Biochemist: The target is a Paenibacillus protein of the FabZ family of 3-hydroxyacyl-ACP dehydratases: MHIVESPKLHILEKTPQEILKQAPPFLFIDRVLRFDGKELECVKHLAYNEPYFAGHFPGEPIVPGVLMIEMAAQASMLLSIALEGSEITEPRIGYLVRTQDFRFYNPGRPGDSLHILVQMKERVGHYHTTKAVLINGQTGAKLGKGELTFFLPEGLG

The starting nanobody, numbered sequentially along its chain, is: QVQLQESGGGLVQAGGSLRLSCKASGIDIEDATVTWYRQAPGKERELVALIVDNDMAFTVDSVKGRFTISRDNVQNTVYLEMNNLKPEDTAVYYCNAYPEETDDAYWGQGTQVTVSS

Co-folded model of the target and the binder:
């Protein structure tokens, strides 16, 4: 008997734009790189021309911590969708409800590739709590780490 | 007093396997980010893999699929399982621990891995 690959591989075959309700310029996640059924890894490349670098900070471009939280939130939505295993027919909206224990360690700068690792910590009804870490994929420097809770109105019946 | 002790290095033929260990004393590795680095002769030290919490793991592309990092909190030890070893993996391997509650990073003294063709 020949076993066909499971629906979980759909997350690697689609772009984040095809999965998430966010769109450019507020769509930060560039690609899903890996999903093993528990952990999802995705990447955000930091380009020199991203508009927030001009203001944060003039002469010293670094990624705002709050945008790293948004990157983690988008990665967490990708994880939640991947864990459902359903065919993706429409982008879904999740509502960020809580951030907890976010810490920031090293700055992200233009030219860096941020790898975001996310895992589900718990699901209670429509509330998904994830843990996330952001790292520099070239150096291993940890940029941020924390937990997010979001409400996902559909997908859990 | 914090100490990290690497072990498990040695000489192995290409295609072979080794498991490196980084045993900690004086800190709980459960509460630390543990990272493996390596340094080949004449080269800068480079990232290999890291583990955050018990099971959030990252490996660099050059070893992805061949190396696996894991943690045993009972033995207070982090492992690097290295499979399908290649001559370019030859290096001194170092573990590094960065506890969440301190600003201090701790380094082991390294273990030599030599992969012959």
């Amino acid at each position: 008997m020949h076993i066909v690959e499971s629906p979980k591989l759909h997350i690697l075959e689609k772009t984040p734009q095809e999965i998430l309700k966010q769109a450019p310029p507020f769509l930060f996640i560039d690609r899903v790189l890996r999903f093993d059924g528990k952990e999802l890894e995705c990447v955000k490349h930091l380009a020199y021309n991203e508009p927030y670098f001009a203001g944060h900070f003039p002469g010293e471009p670094i990624v705002p911590g709050v945008l790293m939280i948004e990157m983690a939130a988008q990665a967490s939505m990708l994880l939640s969708i991947a864990l459902e295993g359903s065919e993706i027919t429409e982008p879904r909206i999740g509502y960020l409800v809580r951030t907890q224990d976010f810490r920031f360690y090293n700055p992200g700068r233009p030219g860096d590739s941020l790898h975001i690792l996310v895992q589900m910590k718990e699901r209670v009804g429509h509330y998904h709590t994830t843990k996330a870490v952001l790292i520099n994929g070239q150096t291993g420097a940890k940029l941020g780490k924390g937990e997010l809770t979001f409400f996902l109105p559909e997908g859990l019946g | 007093q914090v100490q990290l002790q690497e072990s498990g290095g040695g000489l192995v033929q290409a295609g072979g396997s080794l498991r490196l260990s980084c045993k900690a004393s004086g800190i709980d590795i459960e509460d630390a980010t543990v990272t493996w680095y390596r340094q080949a002769p004449g080269k800068e030290r480079e990232l290999v893999a890291l583990i955050v919490d018990n099971d959030m793991a990252f490996t660099v592309d050059s070893v992805k699929g061949r190396f696996t990092i894991s943690r045993d909190n009972v033995q207070n030890t982090v492992y690097l399982e290295m499979n399908n070893l290649k001559p370019e993996d030859t290096a001194v391997y170092y573990c590094n621990a960065y506890p969440e509650e301190t600003d201090d990073a701790y380094w082991g003294q390294g273990t030599q891995v030599t992969v012959s063709s």

All structures and effects on binding are computational predictions, not measurements.

What happens with T33→E in the nanobody's CDR1 and F58→A in CDR2?

Structural biologist: The pair is predicted to be strongly deleterious. In the starting design, our reference, T33 hydrogen-bonds to target K142, and F58 rests against target E41, H115, I135 and G137. The mutant has no reliable placement, perhaps because alanine cannot cover that patch.

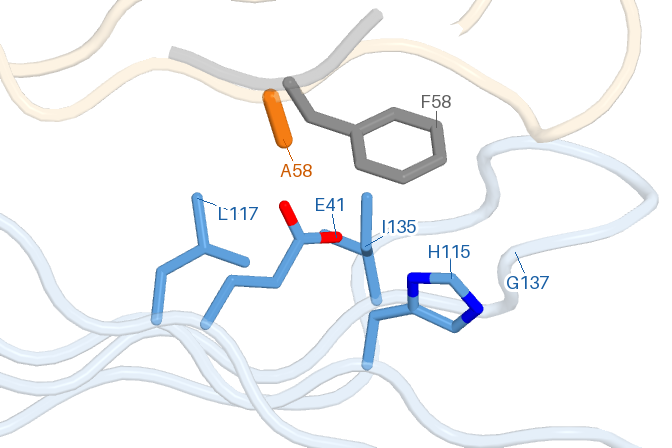
F58→A beside target E41, H115, L117, I135 and G137, with the old side chain gray, the new one orange and the target blue. Throughout, dashed lines are the polar contacts of just the one model drawn; some don't hold up in repeat predictions, and the text doesn't count them.

Biochemist: And D53→Y, D55→E and F58→H, all in CDR2?

Structural biologist: These are predicted to be highly deleterious. In the reference, D53 forms a salt bridge with target K145, and D55 with target K38 and K131. The new contacts are uncertain, but a lost charge and a more polar ring at 58 could both contribute.

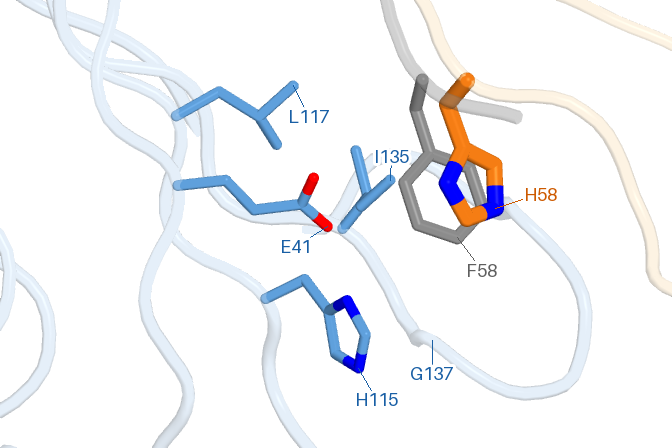
F58→H near target E41, H115 and I135.

Biochemist: What about D55→W, M56→Q and F58→L?

Structural biologist: The prediction is severely deleterious, with no dependable binding mode. M56 normally lies across target L117 to Q119 and K131 to V133. Polar glutamine may suit that partly hydrophobic strand surface poorly, and tryptophan cannot replace D55's salt bridges.

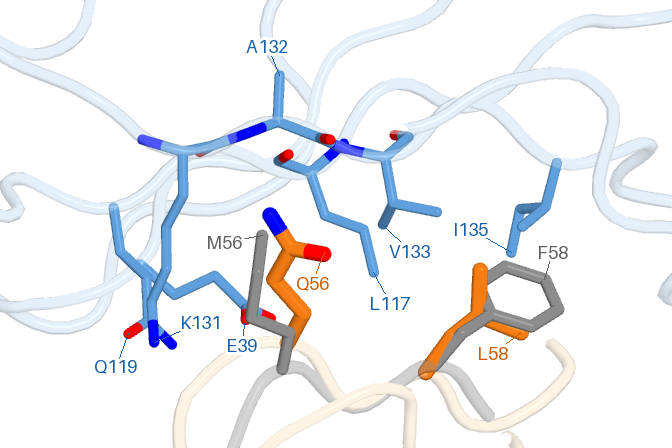
M56→Q and F58→L overlaid on the reference pose, near target L117, V133 and I135.

Biochemist: How do D53→L, D55→E and F58→L fare?

Structural biologist: They are predicted to be strongly deleterious, leaving the interface unresolved. Leucine offers target K145 no charge at 53 and lacks a flat aromatic face at 58. Glutamate keeps the charge at 55 but may misplace it.

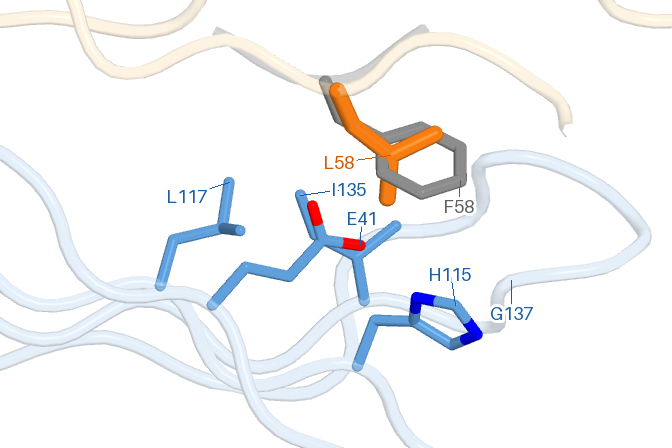
F58→L beside target H115, I135 and G137.

Biochemist: What of L50→F in CDR2 with Y98→L in CDR3?

Structural biologist: A large deleterious effect is predicted, and no clear pose emerges. L50 sits against target I135 and G140, where phenylalanine might be too bulky. Y98 has no consistent target contact, though it could support its own loop.

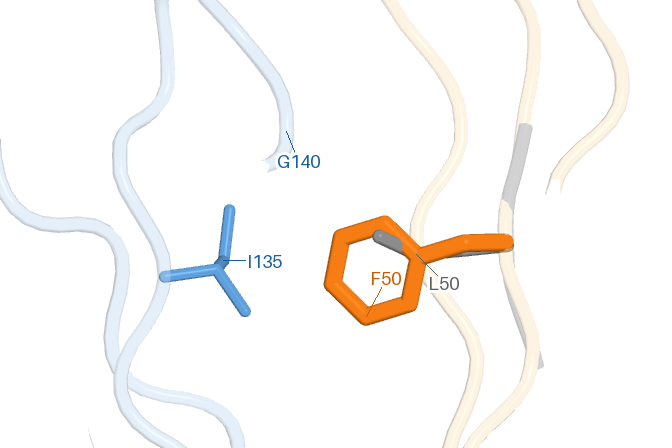
L50→F beside target I135 and G140.

Biochemist: And D55→Y with E100→M and E101→Y in CDR3?

Structural biologist: This mutant is predicted to be highly deleterious. E100 hydrogen-bonds to target Y105 and pairs with target K142 and K145, while E101 has no regular partner. Removing three acids near a lysine-rich surface may explain why the mutant cannot be placed confidently.

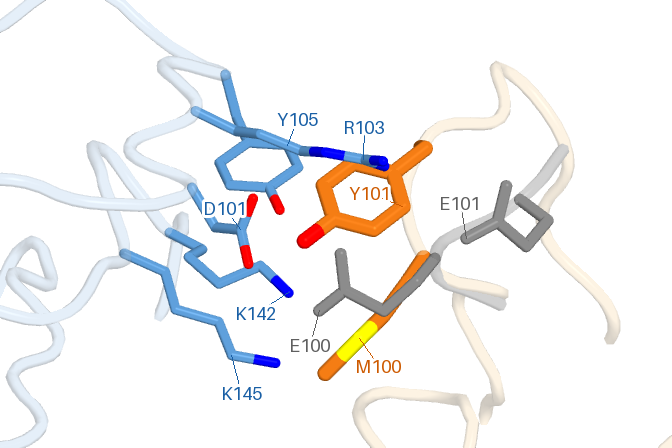
E100→M and E101→Y overlaid on the reference pose, near target Y105, K142 and K145.

Biochemist: What do L50→G and D53→S do?

Structural biologist: They are predicted to be severely deleterious, with no trustworthy geometry. Glycine removes the side chain touching target I135 and may loosen the backbone, while serine cannot form a salt bridge with target K145.

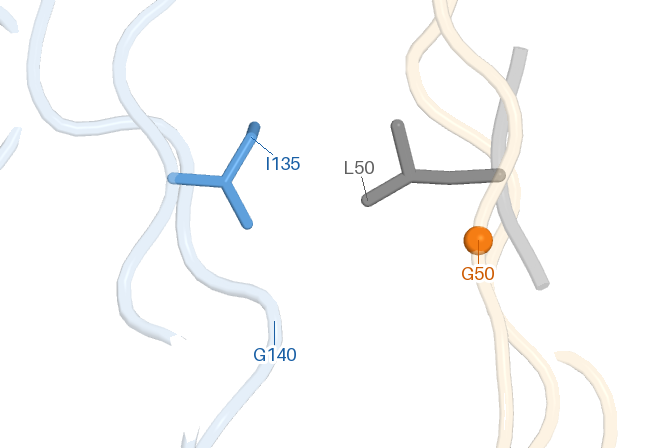
L50→G beside target I135 and G140.

Biochemist: How about T33→D and A57→K?

Structural biologist: The pair is predicted to be beneficial and becomes the reference. D33 turns the hydrogen bond with target K142 into a salt bridge. Position 57, in CDR2, keeps its backbone hydrogen bonds to target R34 and E39. Elsewhere, D53 gains a salt bridge with target K131, and framework K64 no longer sits near the like-charged target R34, although E100 loses target Y105 and K142. Better charge matching is plausible, but neither substitution can be credited alone.

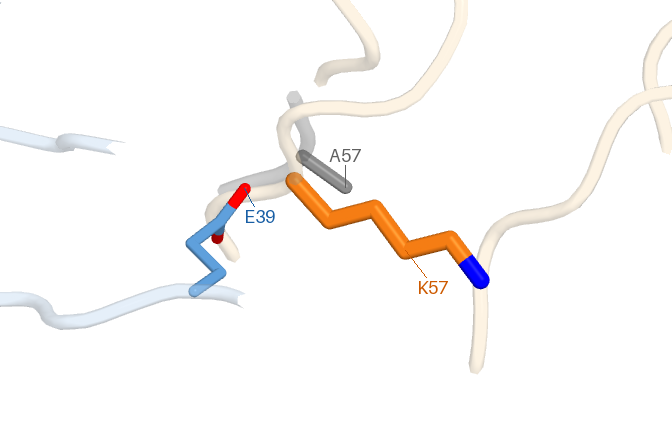
A57→K beside target E39.

Biochemist: From there, what about D53→N and D55→Q?

Structural biologist: The predicted effect is strongly deleterious. Both aspartates pair with target K131 in the reference, and D55 also with target K38. The amides can hydrogen-bond, yet the pose becomes uncertain, suggesting that charge matters at one or both positions.

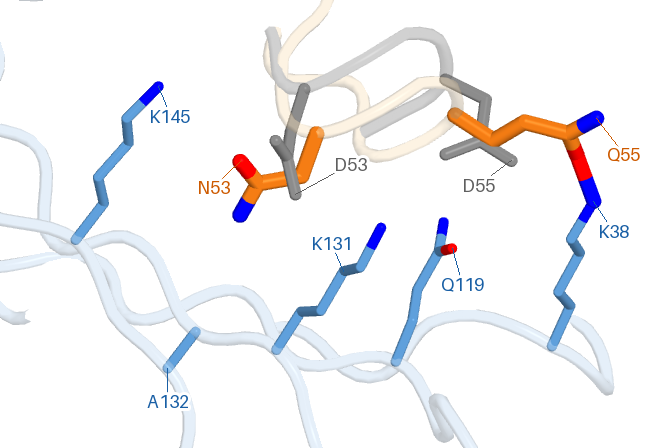
D53→N and D55→Q near target K38, K131 and K145.

Biochemist: And L50→V, N54→G and E101→D?

Structural biologist: Together they are predicted to be beneficial, so all three join the reference. V50 only grazes target G140, whereas leucine rests on both it and I135. Positions 54 and 101 have no stable target contact before or after, and D55 loses its salt bridge with target K131. The contacts do not explain this gain.

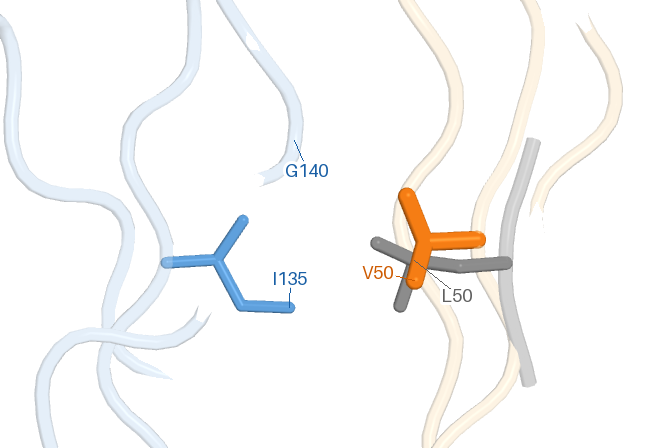
L50→V beside target I135 and G140.

Biochemist: What happens with D33→E and V50→L?

Structural biologist: They are predicted to be highly deleterious. Yet E33 keeps the salt bridge with target K142 and adds K145, while L50 brushes target I135 and G140. Framework L47 loses contact with target T139, but that hardly explains so large a drop. An extra salt bridge need not mean a better design.

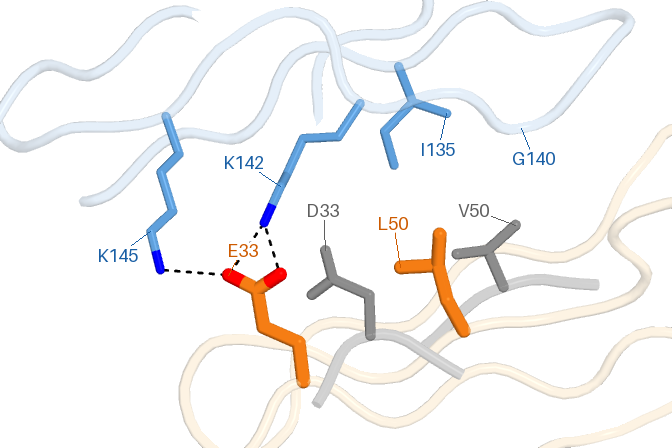
D33→E and V50→L near target I135, G140, K142 and K145.

Biochemist: And D33→E with D53→E?

Structural biologist: That is predicted to be severely deleterious, with no settled pose. In the reference, D33 pairs with target K142, while D53 pairs with target K145, touches V133 and makes a backbone hydrogen bond to K131. Both charges survive, so the extra length probably fits poorly at one site or both.

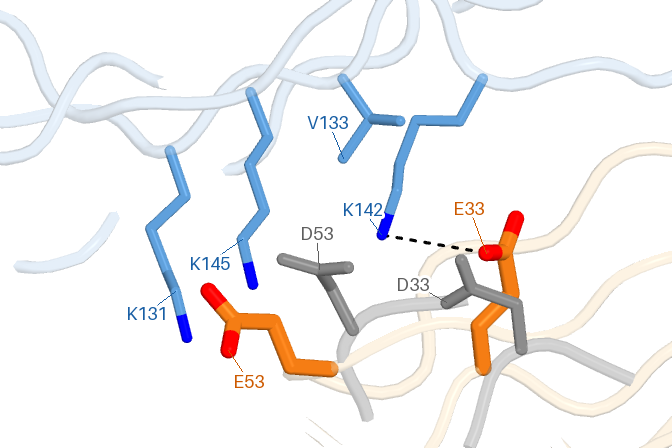
D33→E and D53→E near target K131, V133, K142 and K145.

Biochemist: What about V50→L, K57→A and F58→G?

Structural biologist: The prediction is strongly deleterious. L50 meets target I135, but A57 keeps only the backbone bond to target E39, losing R34. G58 merely skims target L117 and I135, where the ring covers E41, H115 and G137, and binder L47 loses target T139. Gains elsewhere, including a salt bridge from D33 to target K145, apparently cannot compensate.

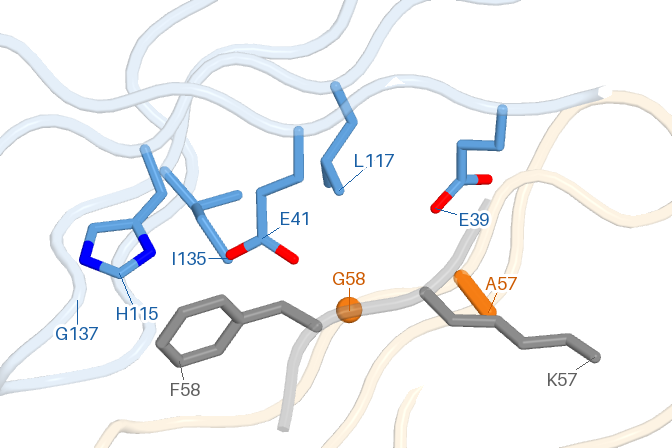
F58→G and K57→A near target E39, E41, H115 and G137.

Biochemist: How do V50→L and V52→F fare?

Structural biologist: They are predicted to be highly deleterious, and their contacts cannot be assigned reliably. V52, in CDR2, nestles against target V133, with V50 near target G140. Enlarging both may crowd the interface.

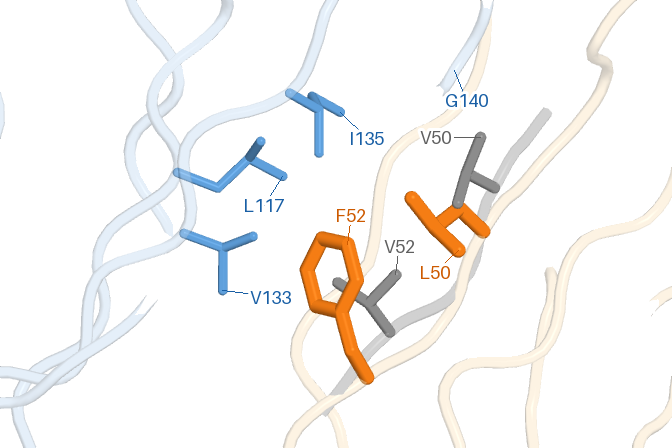
V52→F and V50→L near target L117, V133, I135 and G140.

Biochemist: And V50→L, D53→Q and M56→P?

Structural biologist: A large deleterious effect is predicted, without a convincing pose. Glutamine removes the charge facing target K145. Proline lacks methionine's reach across target L117 and V133, and could distort the CDR2 backbone.

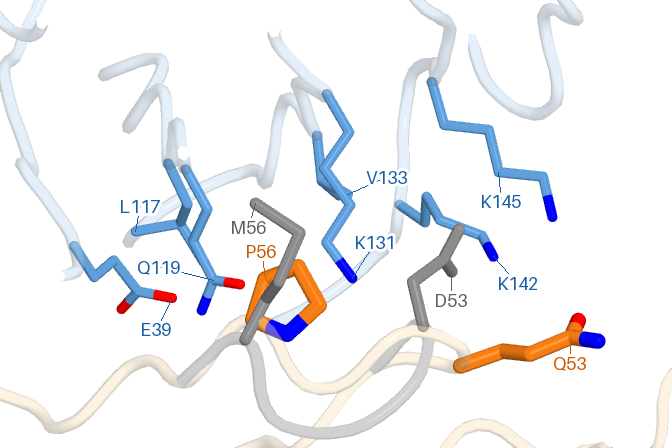
M56→P and D53→Q overlaid on the reference pose, near target L117, V133 and K145.

Biochemist: What of D33→E, D55→G and F58→G?

Structural biologist: This mutant is predicted to be severely deleterious, and its placement is unclear. The acid facing target K142 lengthens, D55's side chain is no longer there for target K38 and Q119, and the ring against target H115 disappears. Two glycines may also make CDR2 too flexible.

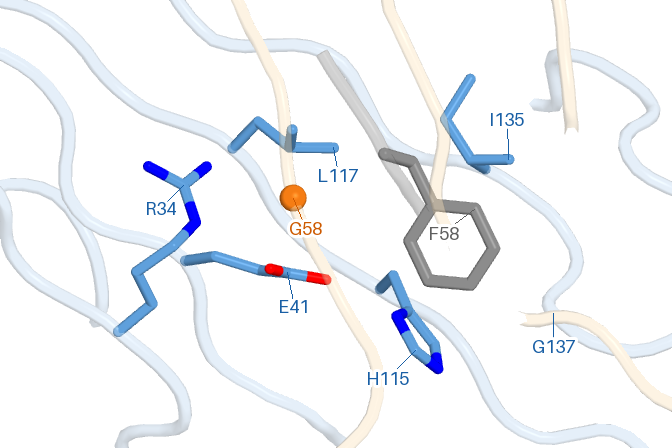
F58→G near target E41, H115 and G137.

Biochemist: Which design is best overall?

Structural biologist: The one carrying T33→D, L50→V, N54→G, A57→K and E101→D. Together these are predicted to be strongly beneficial relative to the start, with moderate confidence in the interface: QVQLQESGGGLVQAGGSLRLSCKASGIDIEDADVTWYRQAPGKERELVAVIVDGDMKFTVDSVKGRFTISRDNVQNTVYLEMNNLKPEDTAVYYCNAYPEDTDDAYWGQGTQVTVSS

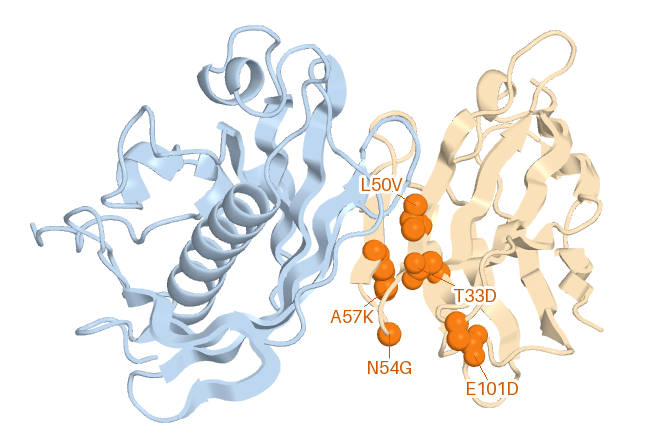
The whole final complex, with the target pale blue, the binder pale orange and side chains differing from the start as orange spheres.

Biochemist: What does this target want from a binder?

Structural biologist: The predictions favor a hydrophobic center bordered by acids. On the binder, compact V52, long M56 and aromatic F58 cover the target's strands, while L47 meets the loop at target T139 and G140. Short acids at 33, 53 and 55 face target K142, K145 and K38 respectively, with binder E100 also reaching K145. Position 57 bonds through its backbone and accommodates lysine, and valine is the best-supported choice at 50.

The predictions disfavor combinations that neutralize or lengthen those aspartates, replace M56 or F58, or enlarge 50 and 52. Because every mutant carries several substitutions, each single-position preference remains an inference.